The binder covers a patch made of one helix, a neighbouring pair of strands and the loops around them, on a Mov34/MPN/PAD-1 family protein from Pseudoalteromonas.

Target sequence, possibly a single domain of the protein: MMNNEEIVFRDKSGQLVVIEPIVVGKLLSYRQMNPLAAEAGGVLIGERRGGHIVICDISEPGPGDHQTRYCVNRKGPHHQQKVMTAFKSSNGHLQYIGEWHTHPEDIPSPSSIDVNSWRGSIHTPHSMVVMIIGRRNIWIGTIFRKVITVFKAIN

Starting design, a helical minibinder of 83 residues: SEREEDDKQFIVLLEVLQKEDPSAFLSMVSAGLEMMAAFRKYMKARRKGASDDELLEMLLDLVEPAGASEEVAEIAFEALKAN

This is the structural model for those sequences.
């Protein structure tokens, strides 16, 4: 029963990543539930609360993006514009916090392509959330200085 | 006020980065309030009459960790001056 409740993830050190209920609903709507469903993806928008992360919104596929069954390139300007809008309206409290995409399998895990892409493109001063939405489960990690830390749902 | 000017100027910087280097833009926004505080130091120095060379160096130090090039920093510097 994930649609109307937050989901809380925790890593081995006790760091939490919280997905707000409205974000859960948006992410689950993009699951690749049939053979023709394209891979979806976007950026994560949220805030840092102490050492913890709350995911408050996402950007979604849109004009300028390239999507296939197994790939999404987030080239459309709407991703950065949503980040800018959130940053401005929150006086800097809502930030670019990570990225998400879908996998067509039930229980997702990152491929070597996913890992290489994250290591090549995410160069930020804080740990960033990397999230994969499968048909039955969500995989979450953080990446910082190319080191990936895996999280587990706790609720 | 000085805070209002700082906030408006910071948005000019972000708009330049969004256009010229979207990766650097996202990295800057991922730093959030820490980056805004560093930018206020740049604005304070500008109000005190720091030289263009000094201000450009401060701006480079601010954006280079996000991956921005010297060329992008120079574009941002000129945009900030033009206000």

The target's helix presents nonpolar V83, M84 and F87, flanked by Q80, Q81 and K88. The binder's first helix lays F10, I11 and L14 against it, while its Q18 hydrogen bonds to target Q81. From the second helix, F25, L26, V29 and S30 span the surface from the target's helix to its strand residues Q95, Y96 and M128. The third helix reaches the target's loops with L33 and E34.

All structures here come from a model, and every effect on binding is a prediction made by scoring those interfaces, not a measurement. Each step mutates the baseline, meaning the best design so far.

## Step 1: F25L

With F25L, the design is predicted to bind worse. In the baseline, F25 rests on target Q80, V83 and M84. Leucine is still nonpolar but may cover that stretch less fully than a flat ring, although the variant cannot be placed reliably enough to tell. F25 stays.

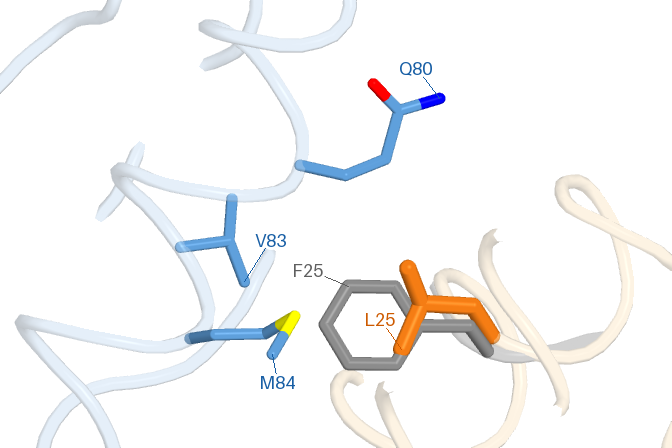
F25L beside target Q80, V83 and M84, with the old side chain in gray, the new one in orange and target residues in blue. These views use one predicted model apiece and draw its polar contacts as dashes; the text counts only contacts that most of the models share.

## Step 2: F25I and L33E

Together, F25I and L33E give a design predicted to bind far worse. One removes the ring from the target's helix, and the other puts a charge where leucine lay against target G92 and H93. Either could spoil the packing, and no dependable structure separates them. Neither is kept.

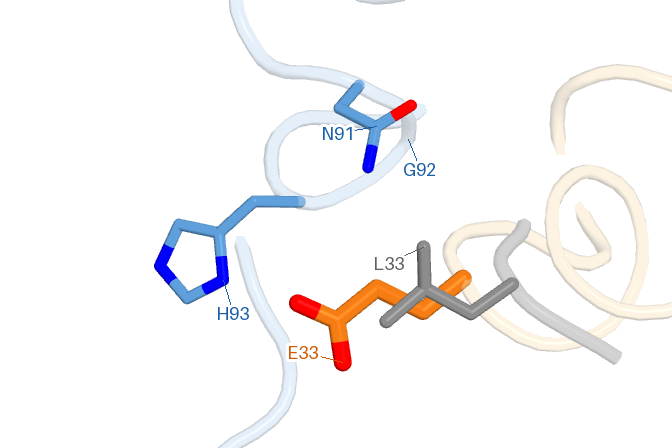
L33E near target N91, G92 and H93.

## Step 3: G32F

The G32F variant is predicted to bind much worse. G32, in the binder's third helix, only grazes target F87, G92 and Q95. Light contact by glycine need not mean there is a cavity to fill, and a ring may push the surfaces apart. The variant's placement is uncertain, and glycine remains.

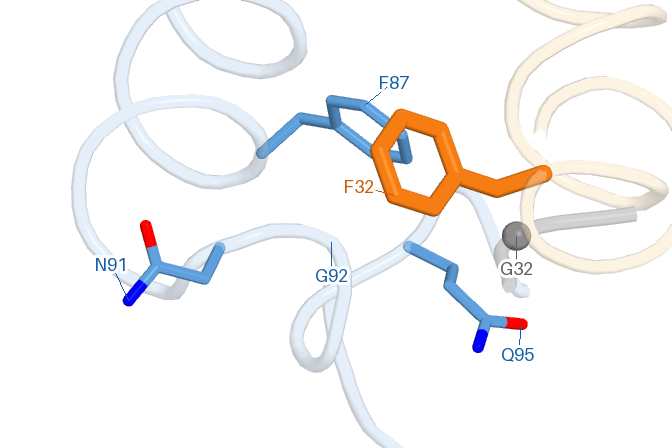
G32F laid onto the earlier design's pose, with target F87, N91, G92 and Q95.

## Step 4: L26I

L26I is predicted to bind worse and is dropped. Binder L26 bridges Q80 and V83 on the target's helix and Y96 on its strand. Isoleucine has the same size but branches nearer the backbone, so shape may matter here, though the model yields no trustworthy new contacts.

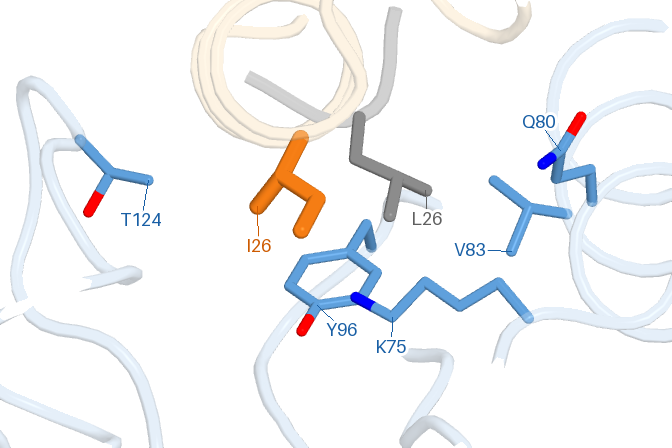
L26I among target K75, Q80, V83, Y96 and T124.

## Step 5: L62I

With L62I, the design is predicted to bind far better and becomes the baseline. Position 62 is in the binder's fourth helix, where neither side chain keeps contact with the target. Elsewhere, the backbone of binder G32 gains a hydrogen bond to target Q95. A shift in the binder's own packing may be adjusting how its third helix meets the target.

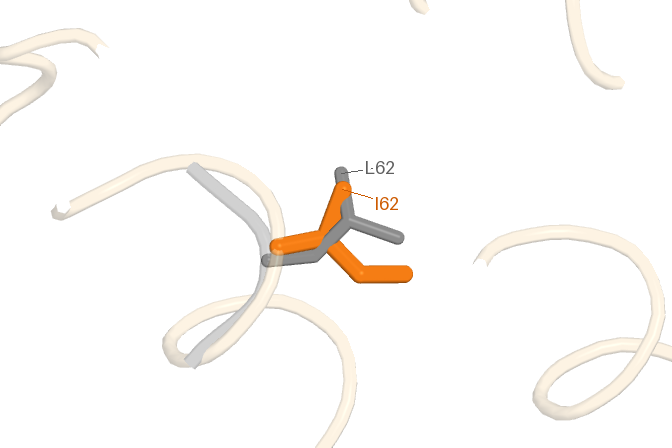
L62I, with no target residue near enough to draw.

## Step 6: F10W and L14M

The pair F10W and L14M is predicted to bind far worse, so the baseline stands. Both original residues lie against target F87, and L14 also meets target M84. A larger ring could crowd this spot, and flexible methionine could fit it less firmly. With no reliable complex, neither can be singled out.

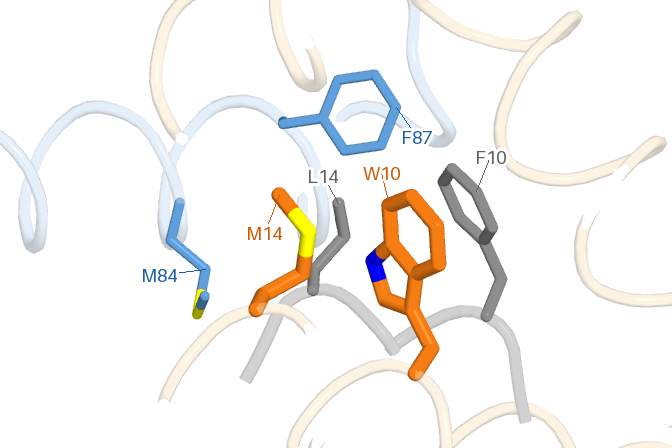
F10W and L14M beside target M84 and F87.

## Step 7: Y42F

Y42F yields a design predicted to bind much worse. It removes a hydroxyl from a third-helix residue that has no lasting target contact in either form, yet the bond from binder G32 to target Q95 disappears. The hydroxyl may help hold the binder's shape, and tyrosine is retained.

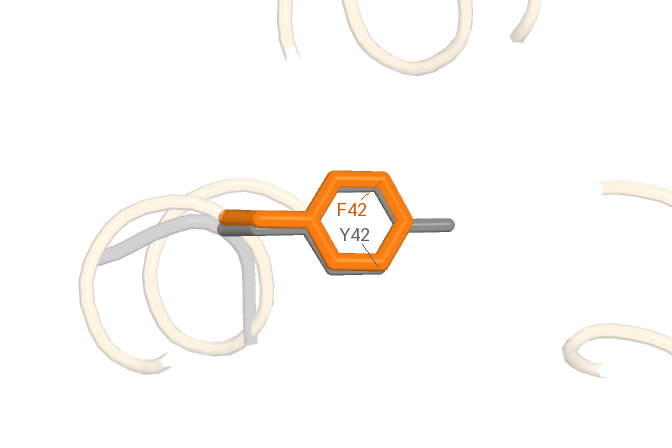
Y42F, with no target residue within drawing range.

## Step 8: I75K

Carrying I75K, the binder is predicted to bind far worse, and the mutation is set aside. This fifth-helix position makes no stable contact with the target before or after. The bond between binder G32 and target Q95 is again lost, which suggests an indirect effect, but local contacts offer no explanation.

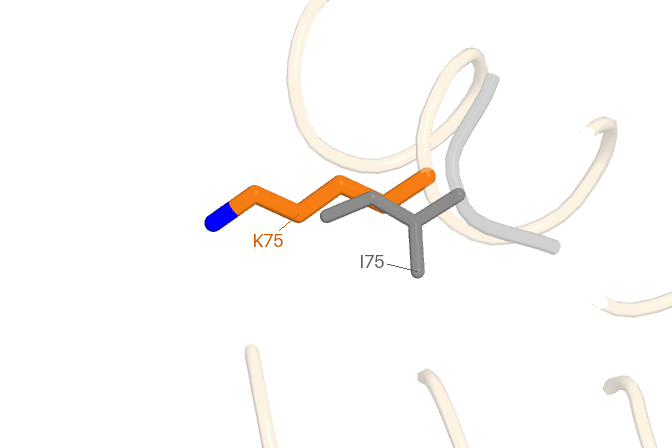
I75K in the binder, with no target residue close enough to show.

## Step 9: F25W

The F25W variant is predicted to bind far worse and is discarded. Tryptophan keeps an aromatic face for target Q80, V83 and M84, but the model no longer settles on a binding arrangement. Aromatic character alone seems insufficient, perhaps because the double ring fits this site poorly.

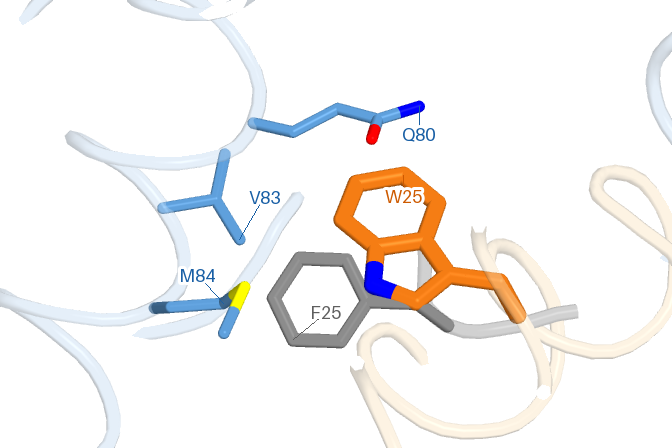
F25W next to target Q80, V83 and M84.

## Step 10: E15D, L26V, S30P and L33F

Combining E15D, L26V, S30P and L33F gives a design predicted to bind much worse. Binder E15 only brushes target M84 and K88, but the other three are packing residues, with S30 against target Y96, T124 and M128. Proline could distort the second helix, valine shortens the reach of position 26, and phenylalanine adds bulk by target G92 and H93. The new contacts are uncertain and the effects inseparable. All four are dropped.

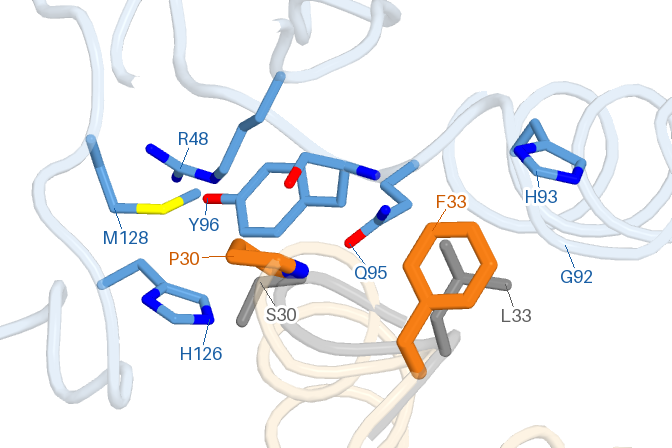
L33F and S30P laid onto the earlier design's pose, with target residues including G92, H93, Y96 and M128.

## Step 11: A31S, L33D, D61E and I62L

With A31S, L33D, D61E and I62L, the design is predicted to bind far worse, and none carries forward. Binder A31 sat against target P125, which serine only skims, and D33 gives up leucine's packing on target G92 and H93. Binder positions 61 and 62 stay off the interface, though I62L undoes the favorable mutation of step 5.

Binder V29 gains a backbone-to-backbone hydrogen bond with target Y96 but leaves target Q95. Binder G32 also loses its bond to Q95, and binder M36 leaves target F87. The new bond apparently cannot offset these losses.

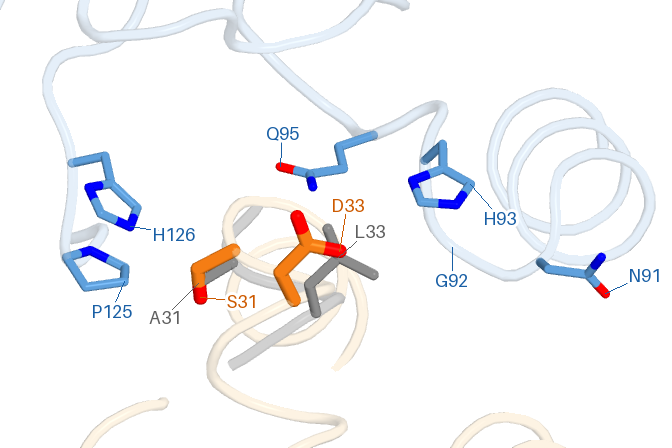
A31S and L33D with target N91, G92, H93, Q95, P125 and H126.

## Step 12: F25L

F25L, now made on the baseline containing I62, is predicted to bind far worse. As in step 1, the ring over target Q80, V83 and M84 is removed and no reliable placement emerges. The improved baseline appears to need F25 too, and keeps it.

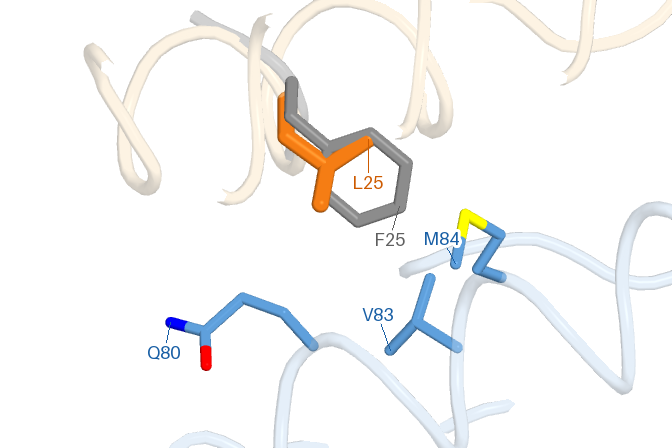
F25L alongside target Q80, V83 and M84.

## Step 13: P22G, M35K, K44E and V72I

The set P22G, M35K, K44E and V72I is predicted to bind better, and all four enter the baseline. Only position 22 meets the target, where glycine just grazes the Q80 that proline rested on. Hydrogen bonds are lost from binder S27 to the backbone of target H123 and from binder G32 to target Q95. The contacts do not explain the gain, and no single mutation can claim it. Evidently a better prediction does not require the G32 bond.

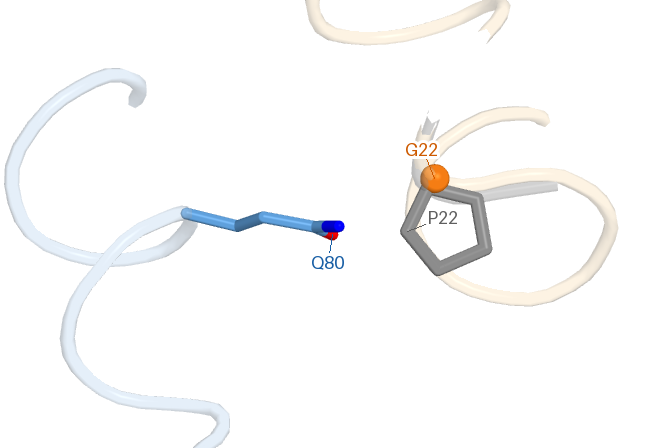
P22G beside target Q80.

## Step 14: E34G

E34G is predicted to bind much worse. Binder E34 hydrogen bonds to target H126, which glycine has no side chain to reach, and binder V29 also loses its packing on target Q95 and Y96. Glutamate may anchor this edge of the interface, while glycine may also loosen the helix. E34 stays.

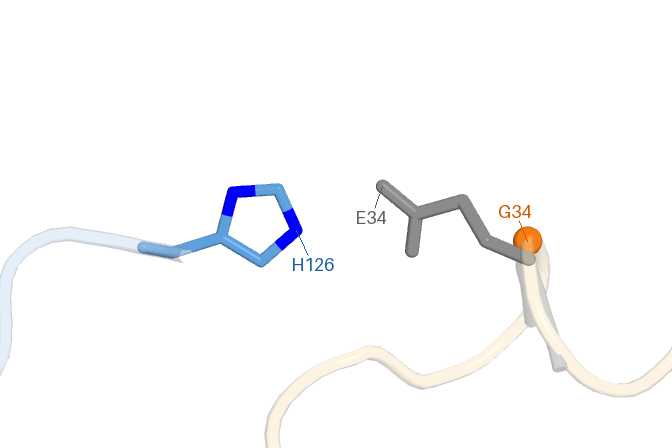
E34G near target H126.

## Step 15: L14F and Q18N

A design with L14F and Q18N is predicted to bind far worse and is not kept. Phenylalanine adds bulk where leucine fitted against target M84 and F87, and asparagine shortens the side chain that bonded to target Q81. Crowding and lost reach are both plausible, but the modelled complex is too uncertain to show either.

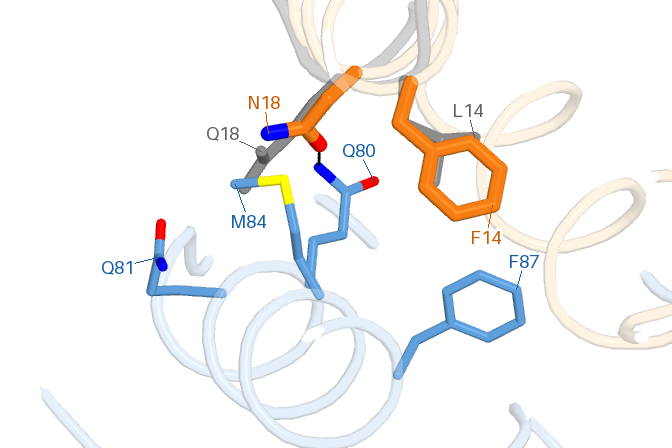
L14F and Q18N with target Q80, Q81, M84 and F87.

## Step 16: F25H

With F25H, the binder is predicted to bind far worse. Histidine offers a smaller, more polar ring, probably a poor partner for target V83 and M84. Its actual contacts cannot be read with confidence, and phenylalanine remains.

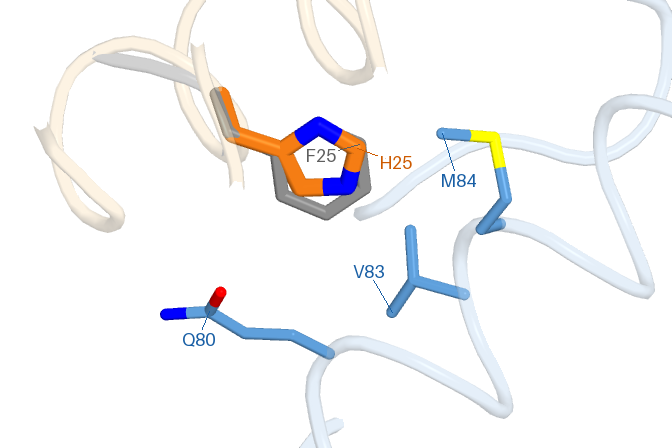
F25H laid onto the earlier design's pose, with target Q80, V83 and M84.

## Step 17: E70K and I75K

E70K and I75K together are predicted to bind better, and both join the baseline. Neither fifth-helix position holds a contact with the target, but binder L26 gains packing on the target's own K75. I75K alone was strongly unfavorable in step 8. The difference could come from E70K or from the mutations adopted in step 13, so its effect appears to depend on context.

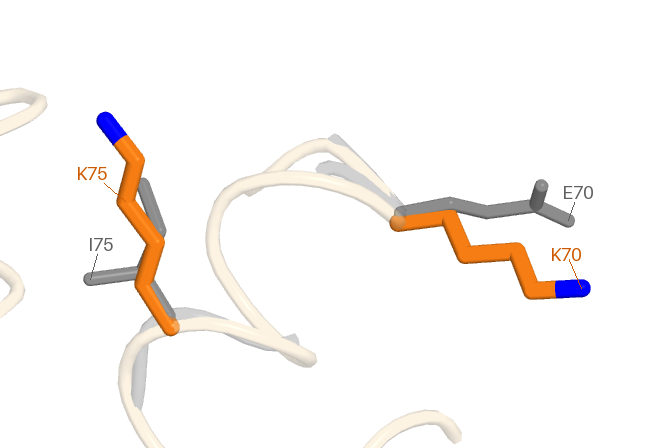
E70K and I75K in the binder, with no target residue near enough to appear.

## Step 18: E34H

The E34H variant is predicted to bind much worse, leaving the baseline unchanged. The hydrogen bond to target H126 gives way to a glancing touch, while binder I11 leaves target F87 and binder L26 leaves target K75. Taken with E34G, this suggests that glutamate's reach and its hydrogen-bond-accepting carboxylate suit the site.

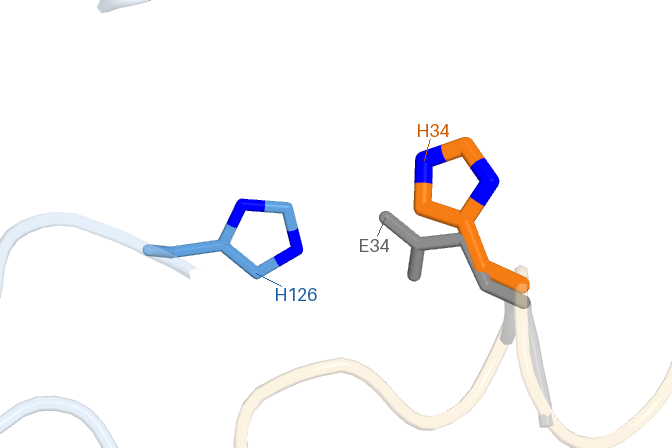
E34H beside target H126.

## Step 19: Q18Y and F25L

Pairing Q18Y with F25L gives a design predicted to bind far worse, and neither is adopted. Y18 trades the hydrogen bond to target Q81 for one to the backbone of target P77, and lies across Q80, Q81 and M84. L25 keeps target Q80 and M84 but misses V83. Binder I11, L14 and L26 lose contact with target F87, M84 and K75, respectively. Since F25L was already unfavorable alone, tyrosine's own effect remains unknown.

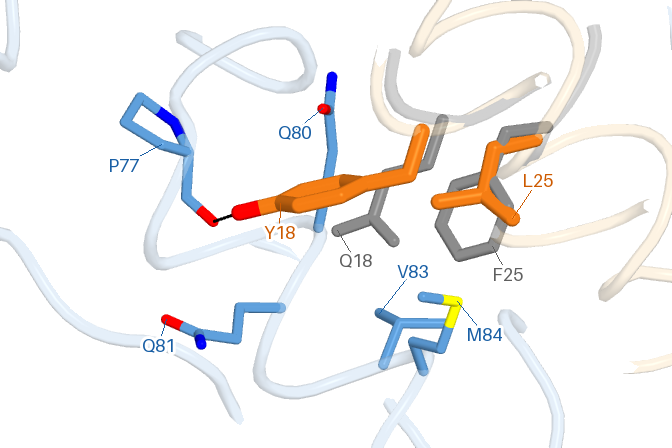
Q18Y and F25L with target P77, Q80, Q81, V83 and M84.

## The final design

The best design is the baseline from step 17: SEREEDDKQFIVLLEVLQKEDGSAFLSMVSAGLEKMAAFRKYMEARRKGASDDELLEMLLDIVEPAGASKEIAEKAFEALKAN

It carries P22G, M35K, K44E, L62I, E70K, V72I and I75K, and is predicted to bind far better than the start, with a confidently modelled interface. The hydrogen bond from binder S27 to the backbone of target H123 is present again.

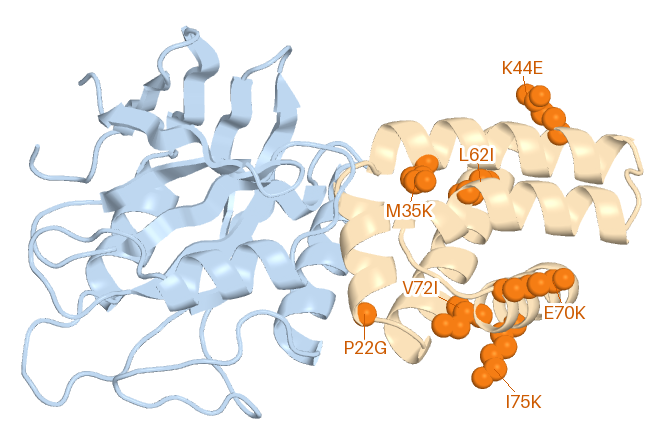
The whole final complex, with the target in pale blue, the binder in pale orange and side chains that differ from the start as orange spheres.

## What this target wants

The predictions favor closely fitted nonpolar side chains over the target's V83, M84 and F87. The clearest preference is for phenylalanine at binder position 25, where leucine, tryptophan and histidine each fare worse alone. Leucine is preferred to isoleucine at 26, between the target's helix and its Y96. Binder F10, I11, L14, V29 and M36 gather around target F87, although none was tested singly.

Around that core, the favored designs keep small residues at binder positions 30 to 32 and leucine at 33, against target G92 and H93. Polar side chains hold the edges, with binder Q18 bonding to target Q81, S27 to the backbone of target H123, and E34 to target H126. Of these, glutamate at 34 has the most direct support.

The predictions argue against replacing F25 or E34 and against a bulky ring at 32. Acidic residues at 33, proline at 30 and larger rings at 10 or 14 are also suspect, though seen only in combinations. The predicted gains all come from steps that leave the central contact residues intact and mostly alter positions away from the target, where a mutation is best judged in the sequence that will carry it.